Researcher: The target is a tail fiber domain-containing protein from Lacihabitans soyangensis.

Target sequence: MKRSGTATGAYNNVSDIRLKKDIKPLLSSLSKLNKLKGFNYYWKTDSSSSSLKTGVIAQEIKEIFPELVQEDEKGVLSVNYIGLIPHLVEAVKDQNQQIQTLK

Starting minibinder: GNEEVKAEMKPLIAELKAVIEKMDNPNVPTPIKLLEAMEAILNGNGDVNFDVEDFEDEDDDDEAMMAKMEKMIAKLVIAVIKLLKS

Structure prediction before any mutation:
């Protein structure tokens, strides 16, 4: 019980329904995910020998999934990537269901 | 520790893999391979086939594992978005 909030950030990973309140289904995950864009980039600190990175930008995630983004005292945004997985599941299920409905 | 995180992630990864496998789409293999690699890491298998990353020799540290998982989730998000748009 003590550990359910100790590590802060992503460490509240206990999934027991009895520890949750105000449970609501995820809505519009497919349309929300379709708004995201993938990017290739380099960190500003990367050297010329560094490999190309692929990812998402926290500022774009904040516009679409503000609950998954936190800001530290320096104003740097971070993303709860694990929290995106349920949205990925719902988006794929929604698309699969739409495809089957059109058949 | 990270055992609680692993217990949370395993069913989510398994469900995502299952729903993606049902799709008839040429872009399916990429996220499936990522999901299989993530499952292996969560199950304690350090010799997974998805070994293009530099973290192969840091598998036994919980912080290194979580950093690797976050990097893989970012790649997974991009792969799934591409799949959904294709």
């Amino acid at each position: 019980m003590k550990r359910s909030g100790t590590a802060t950030g992503a460490y509240n990973n206990v999934s027991d329904i009895r520890l949750k309140k105000d449970i609501k289904p995820l809505l519009s995950s497919l349309s929300k995910l379709n708004k995201l864009k993938g990017f290739n980039y380099y960190w500003k600190t990367d050297s010329s020998s560094s490999s190309l990175k692929t990812g998402v930008i926290a500022q774009e995630i904040k516009e679409i999934f503000p609950e998954l983004v936190q800001e530290d005292e320096k104003g740097v945004l971070s993303v709860n990537y694990i929290g995106l997985i349920p949205h990925l599941v719902e988006a794929v299920k929604d698309q699969n269901q739409q495809i089957q409905t059109l058949k | 520790g990270n055992e609680e995180v692993k217990a949370e992630m395993k069913p989510l990864i398994a469900e995502l893999k299952a729903v993606i496998e049902k799709m008839d789409n040429p872009n399916v293999p990429t996220p499936i391979k990522l999901l299989e690699a993530m499952e292996a890491i969560l199950n304690g298998n350090g010799d997974v086939n998805f070994d293009v990353e530099d973290f192969e020799d840091e598998d036994d540290d919980d912080e290194a594992m979580m950093a690797k998982m976050e990097k893989m989730i970012a790649k997974l998000v991009i792969a799934v978005i591409k799949l959904l748009k294709s």

Modeller: Every structure and binding effect here is inferred by computation, not observed.

Researcher: Binder Leu16 rests on target Leu88 and Val89, Leu83 grazes target Gln95, and Lys85 hydrogen-bonds to the target backbone at Asn34 and Leu36. Do L16F, L83Q and K85E weaken the interaction?

Modeller: Yes, the predicted weakening is large, with no reliable pose. Phenylalanine may crowd the interface, and glutamate cannot donate lysine's hydrogen bonds, but their effects are inseparable here.

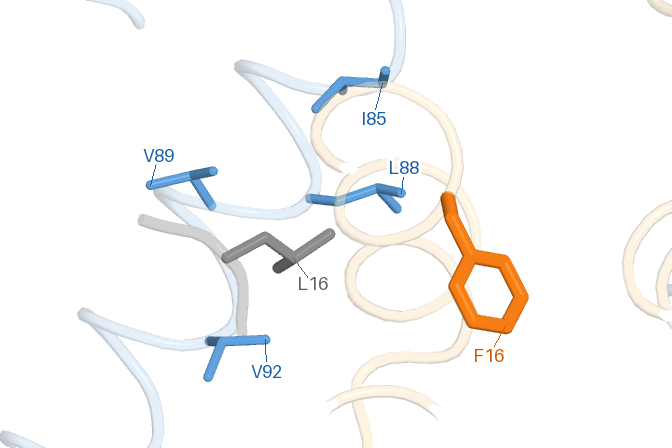
L16F overlaid on the earlier pose near Leu88 and Val89, with the old side chain gray, the new orange and target residues blue. Only one of the repeated predictions is pictured each time, with dashes for its possible hydrogen bonds; some don't hold up in repeat predictions, and the text doesn't count them.

Researcher: Binder Glu8 touches target Val14, and Ile73 meets target Tyr81, Ile82 and Ile85. Do E8W and I73T reduce binding?

Modeller: No, predicted binding increases, making this the working design. Trp8 lies against target Ile82 and Pro86, while Thr73 keeps Tyr81 and Ile85. The indole may cover more nonpolar surface, though either substitution could be responsible.

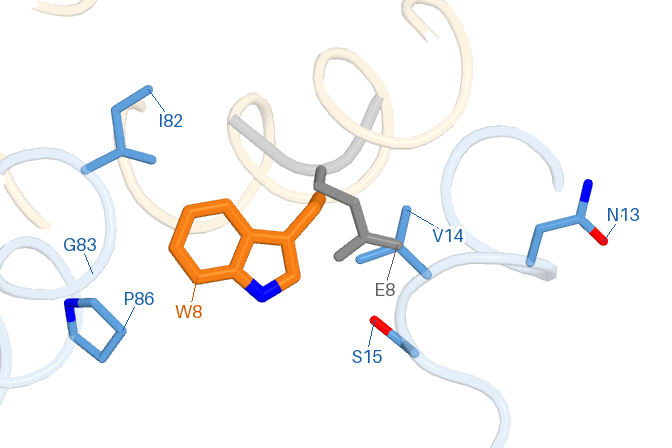
E8W near target Val14, Ile82 and Pro86.

Researcher: Binder Gly1 has no steady contact, and Trp8 covers target Ile82 and Pro86. Could G1D and W8Q weaken the interaction?

Modeller: Yes, they are predicted to weaken it. Asp1 finds no partner, Gln8 touches target Val14 instead, and binder Leu76 loses target Leu88. Reduced nonpolar packing may contribute.

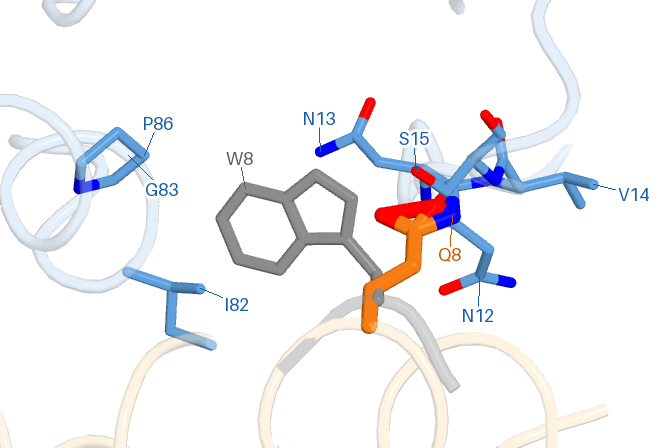
W8Q near target Val14, Ile82 and Pro86.

Researcher: Binder Leu12 sits on target Ile85 and Pro86, and Val80 on target Leu88. Where does L12M with V80T land relative to the working design?

Modeller: On par in the predictions, so neither is kept. Both retain their contacts, presumably because methionine stays nonpolar and threonine resembles valine in shape.

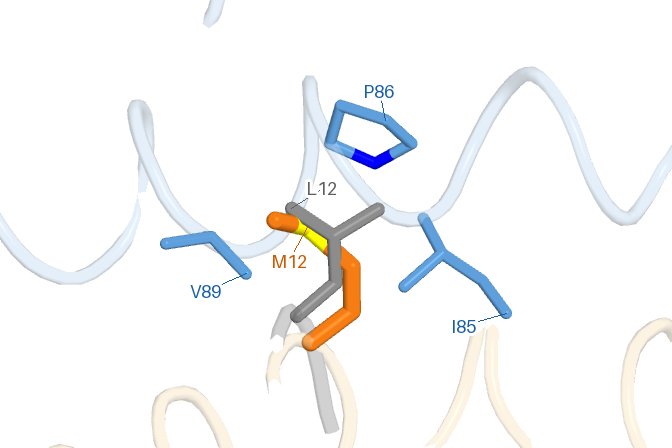
L12M beside target Ile85 and Pro86.

Researcher: Binder Pro11 has no regular partner, while Leu16 now meets target Leu88, Val89 and Val92. Do P11F and L16F enhance binding?

Modeller: No, predicted binding falls sharply, without a dependable pose. Both designs containing Phe16 fare badly, suggesting a poor fit for the ring, although neither isolates it.

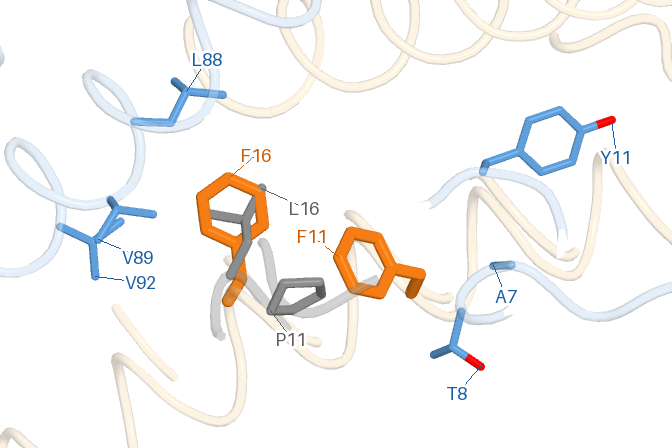
L16F and P11F with target Tyr11, Leu88, Val89 and Val92.

Researcher: Binder Ile13 brushes target Ile85, and Glu15 touches target Val89 and forms a salt bridge with Lys93. Do I13T and E15R weaken the interaction?

Modeller: Yes, greatly, in the model, and the pose becomes uncertain. Arginine would put a positive charge beside target Lys93, plausibly turning attraction into repulsion. Thr13 may also contribute.

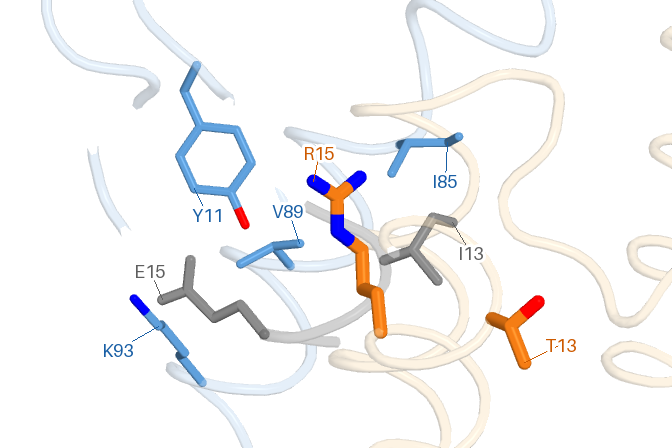
E15R and I13T overlaid on the earlier pose near target Ile85 and Lys93.

Researcher: Binder Ala7 lacks a steady contact, Ala74 touches target Tyr81, and Ile78 lies on target Gly38, Thr54 and Gly55. Do A7V, A74L and I78P reduce binding?

Modeller: Yes, predicted binding drops steeply, leaving no trustworthy pose. Proline lacks the backbone hydrogen a helix needs, so it may distort the binder's fourth helix, whatever the other substitutions do.

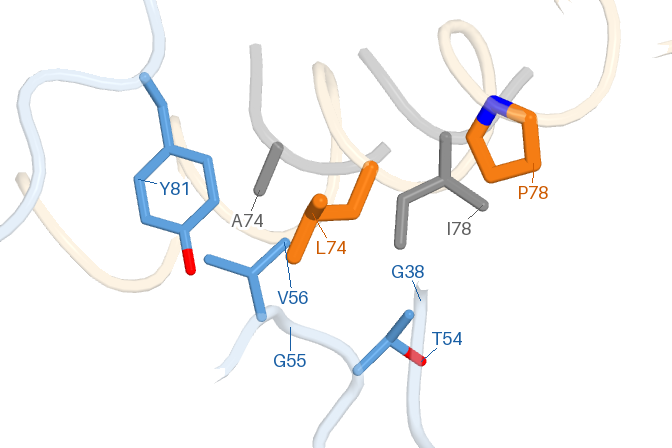
I78P and A74L near target Gly38, Thr54 and Tyr81.

Researcher: Binder Glu4 contacts target Val14, and Met23, in a loop, skims target Val92 and Gln95. Could E4V and M23L weaken the interaction?

Modeller: Yes, they likely weaken it severely, and no convincing pose emerges. These modest contacts don't explain so large a loss.

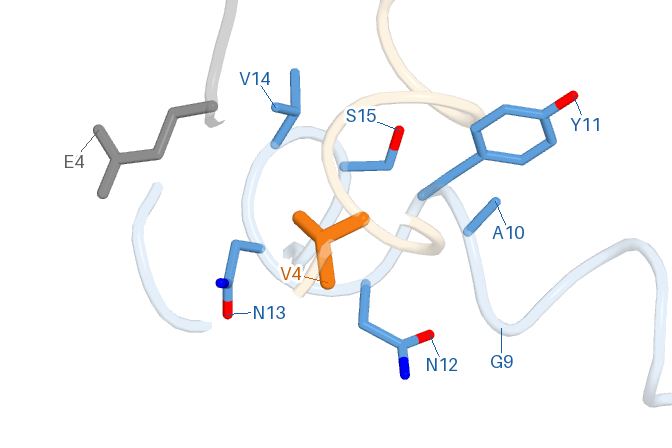
E4V overlaid on the earlier pose near target Val14.

Researcher: Binder Glu70 grazes target Val79 and Tyr81, and Ala74 rests on that tyrosine. Where does E70M with A74V land?

Modeller: Far below the working design in the predictions, with no settled pose. Valine branches close to the backbone and may sit awkwardly in this helix, but losing the charge of Glu70 could matter too.

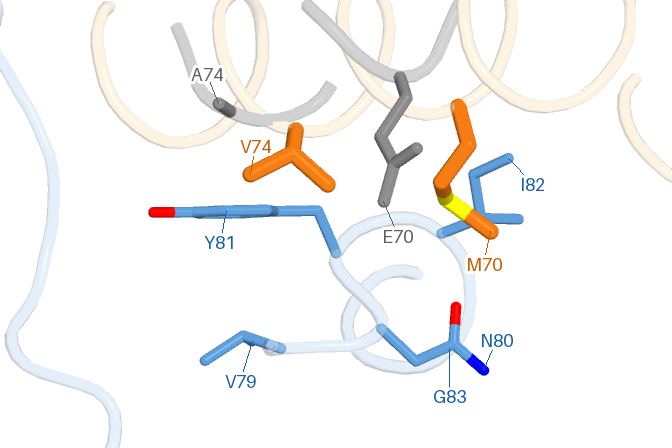
E70M and A74V overlaid on the earlier pose near target Val79 and Tyr81.

Researcher: Binder Ala7 has no stable partner, Leu16 meets target Leu88, Val89 and Val92, and Ile81 meets target Leu33 and Leu36. Do A7V, L16I and I81V enhance binding?

Modeller: No, modelled binding is much reduced and the placement is unreliable. Position 16 may need leucine's particular shape, though shortening Ile81 or adding Val7 could also be responsible.

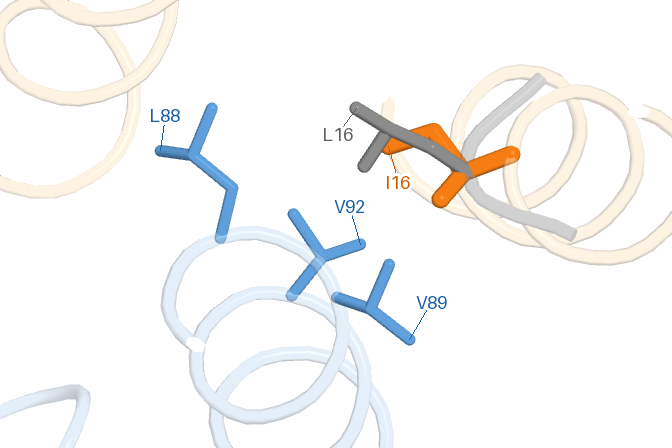
L16I beside target Leu88, Val89 and Val92.

Researcher: Binder Leu12 covers target Ile85 and Pro86, and Val19 covers target Val92 and Lys93. Do L12I and V19L weaken the interaction?

Modeller: No, the predicted interaction is essentially unaffected, and the working design stays. Ile12 keeps Ile85, Leu19 keeps Lys93, and binder Leu84 loses target Leu33. These positions seem to tolerate similar nonpolar residues despite the thinner packing.

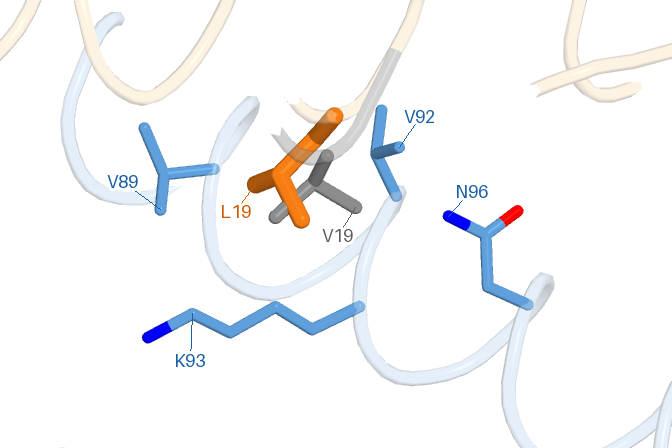
V19L near target Val92 and Lys93.

Researcher: Binder Ile20 touches target Val92, Ala74 touches target Tyr81, and Leu84 nestles among target Leu30, Leu33, Ala91, Val92 and Gln95. Do I20L, A74E and L84V reduce binding?

Modeller: No, predicted binding holds, though none is carried forward. Leu20 keeps Val92, while Val84 retains only Leu30 and Gln95. Glu74 touches target Gly55 and hydrogen-bonds to Tyr81 and the Val56 backbone. Binder Val77 and Ile78 also gain packing, so gains may offset losses. Position 74 can apparently hold more than alanine.

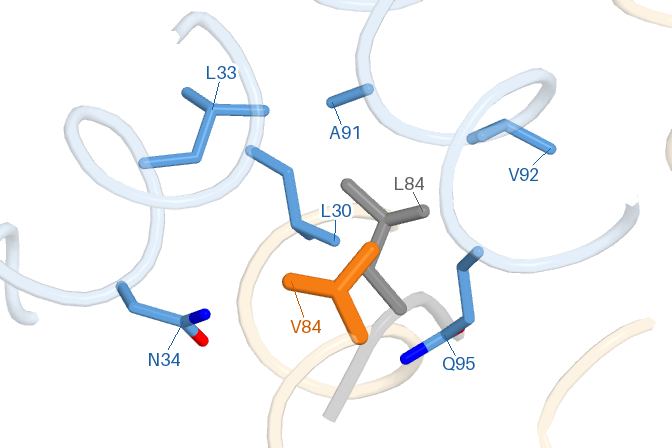
L84V among target Leu30, Leu33, Ala91, Val92 and Gln95.

Researcher: Binder Met23 only brushes target Val92 and Gln95, and Val80 rests on target Leu88. Could M23R and V80T weaken the interaction?

Modeller: Unlikely; they should strengthen it, and this becomes the working design. Arg23 hydrogen-bonds to target Gln95 and lies along Asn96 and Ile99, while Thr80 keeps Leu88. V80T brought no gain alongside L12M, so arginine is the likelier cause, its long chain and polar tip suiting this mixed surface.

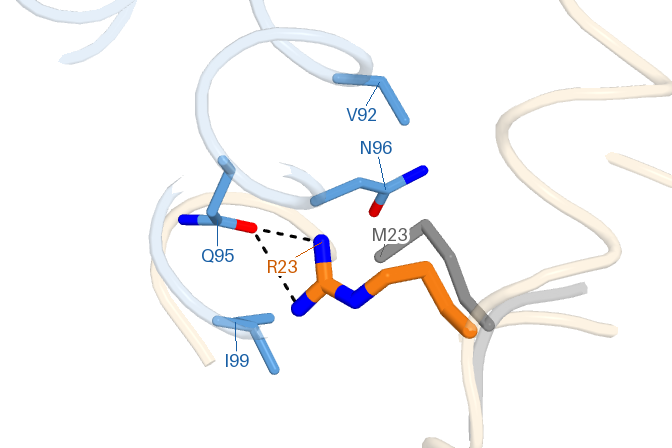
M23R beside target Gln95, Asn96 and Ile99.

Researcher: Binder Gly1 makes no lasting contact, and Ala74 sits against target Tyr81. Where does G1D with A74P land?

Modeller: Far below the working design, as predicted, with no credible pose. Proline probably disturbs the fourth helix, although Asp1 also appeared in an earlier weaker design.

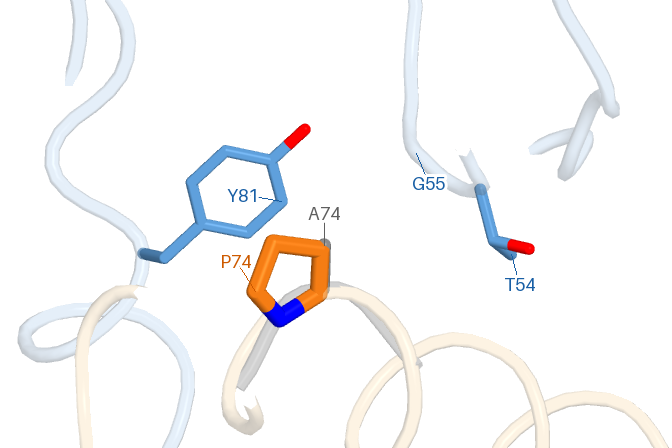
A74P near target Thr54, Gly55 and Tyr81.

Researcher: Binder Glu15 touches target Val89 and pairs with Lys93, and Ala74 meets target Tyr81. Do E15T and A74P enhance binding?

Modeller: No, expected binding falls heavily, and the pose is again unresolved. Threonine cannot form the salt bridge, but the proline alone might account for the loss.

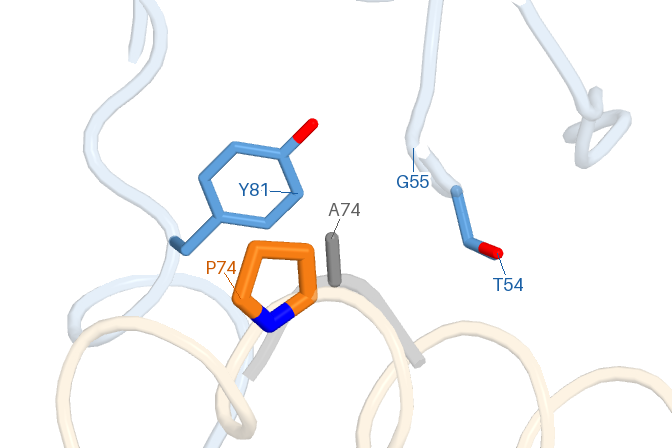
A74P beside target Gly55 and Tyr81.

Researcher: Binder Lys22 grazes target Asn96, and Glu70 grazes target Val79 and Tyr81. Do K22Q and E70R weaken the interaction?

Modeller: Yes, the computed weakening is large, with no firm pose. Such light contacts don't explain it, though both designs that replace Glu70 fare badly.

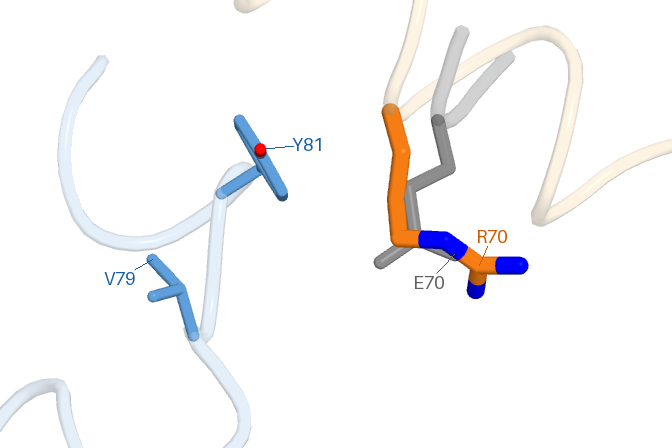
E70R near target Val79 and Tyr81.

Researcher: Binder Glu4, Met66 and Leu83 lightly touch target Val14, Ile82 and Gln95, respectively. Do E4R, M66L and L83M reduce binding?

Modeller: Yes, predicted binding drops greatly and the binder shifts. Arg4 and Met83 have no steady partners, and Leu66 skims target Tyr11. Binder Val19 loses its backbone hydrogen bond to target Asn96, Arg23 its packing on Gln95, and Leu84 its contact with Leu30. Peripheral changes may therefore unsettle distant contacts.

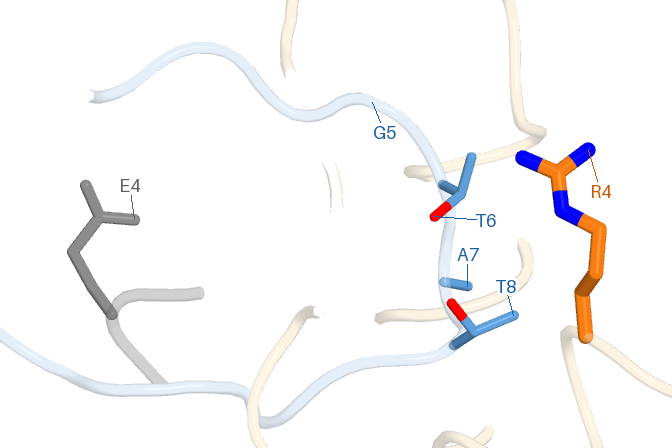
E4R near target Thr6, Ala7 and Thr8, with the old binder overlaid on the new pose.

Researcher: Binder Arg23 engages target Gln95, Asn96 and Ile99, Phe50 has no steady target contact, and Lys75 brushes target Thr54. Could R23K, F50M and K75A weaken the interaction?

Modeller: Yes, they likely weaken it greatly, and no pose is secure. Lysine may not reproduce arginine's broad hydrogen-bonding tip, and replacing Phe50 could affect the binder's own fold.

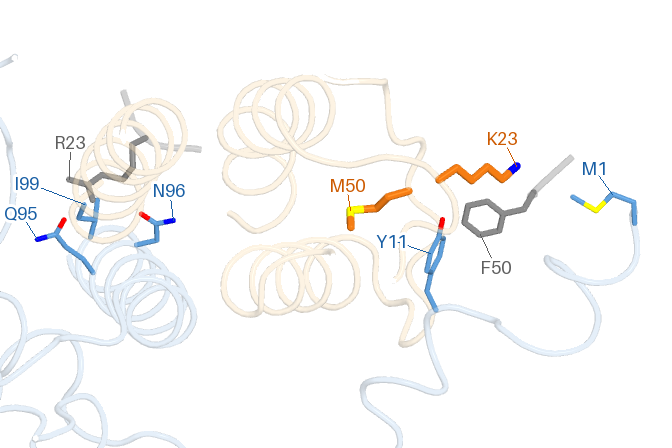
R23K and F50M overlaid on the earlier pose, with target Tyr11, Gln95, Asn96 and Ile99.

Researcher: Binder Trp8 covers target Ile82 and Pro86, Lys75 skims target Thr54, and Ile78 meets target Gly38 and Thr54. Where does W8Q with K75H and I78V land?

Modeller: Above the working design in the predictions, so it takes over. Gln8 only grazes target Val14, but His75 settles on Thr54 and Val78 adds Gly55. Binder Val77 gains target Tyr81, while Ile81 loses Leu36. Since W8Q appeared in a weaker design, the gain more plausibly comes from the compact histidine and valine fitting this glycine-rich patch.

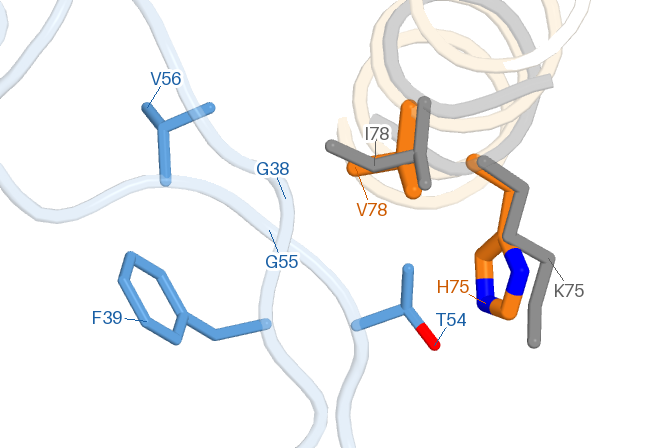
I78V and K75H near target Gly38, Thr54 and Gly55.

Researcher: Which design is best overall?

Modeller: That one, carrying E8Q, M23R, I73T, K75H, I78V and V80T. It is predicted to bind far better than the start, with a confidently modelled interface.

Final sequence: GNEEVKAQMKPLIAELKAVIEKRDNPNVPTPIKLLEAMEAILNGNGDVNFDVEDFEDEDDDDEAMMAKMEKMTAHLVVATIKLLKS

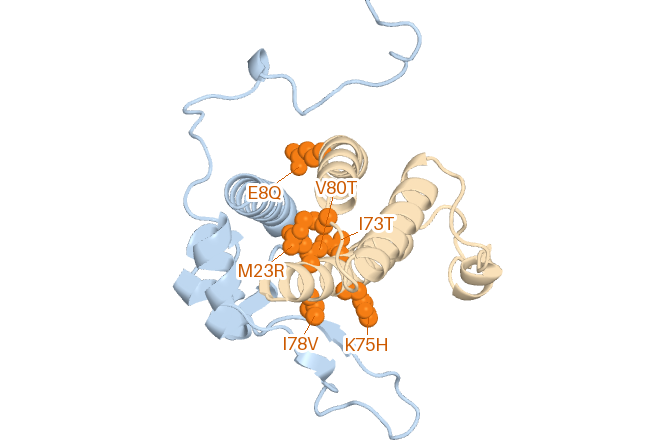
The final complex, with the target pale blue, the binder pale orange and side chains that differ from the start as orange spheres.

Researcher: What does this target want from a binder?

Modeller: The predictions favor aliphatic side chains at binder positions 12, 16, 19 and 20, against target Ile85, Leu88, Val89 and Val92, with leucine safest at 16. On the fourth helix, they favor nonpolar Val77, Ile81 and Leu84, threonine at 73 and 80, and His75 with Val78 near target Thr54.

Around this packing, they favor an acid at binder position 15 for target Lys93, arginine at 23 for target Gln95 and Asn96, and lysine at 85 for the target backbone at Asn34 and Leu36. Binder position 74 accepts alanine or glutamate beside target Tyr81.

They disfavor designs with proline in the fourth helix, phenylalanine or isoleucine at 16, leucine or valine at 74, charge reversal at 15 or 85, or replacement of Glu4 or Glu70. Each warning comes from combined substitutions, so individual blame remains uncertain.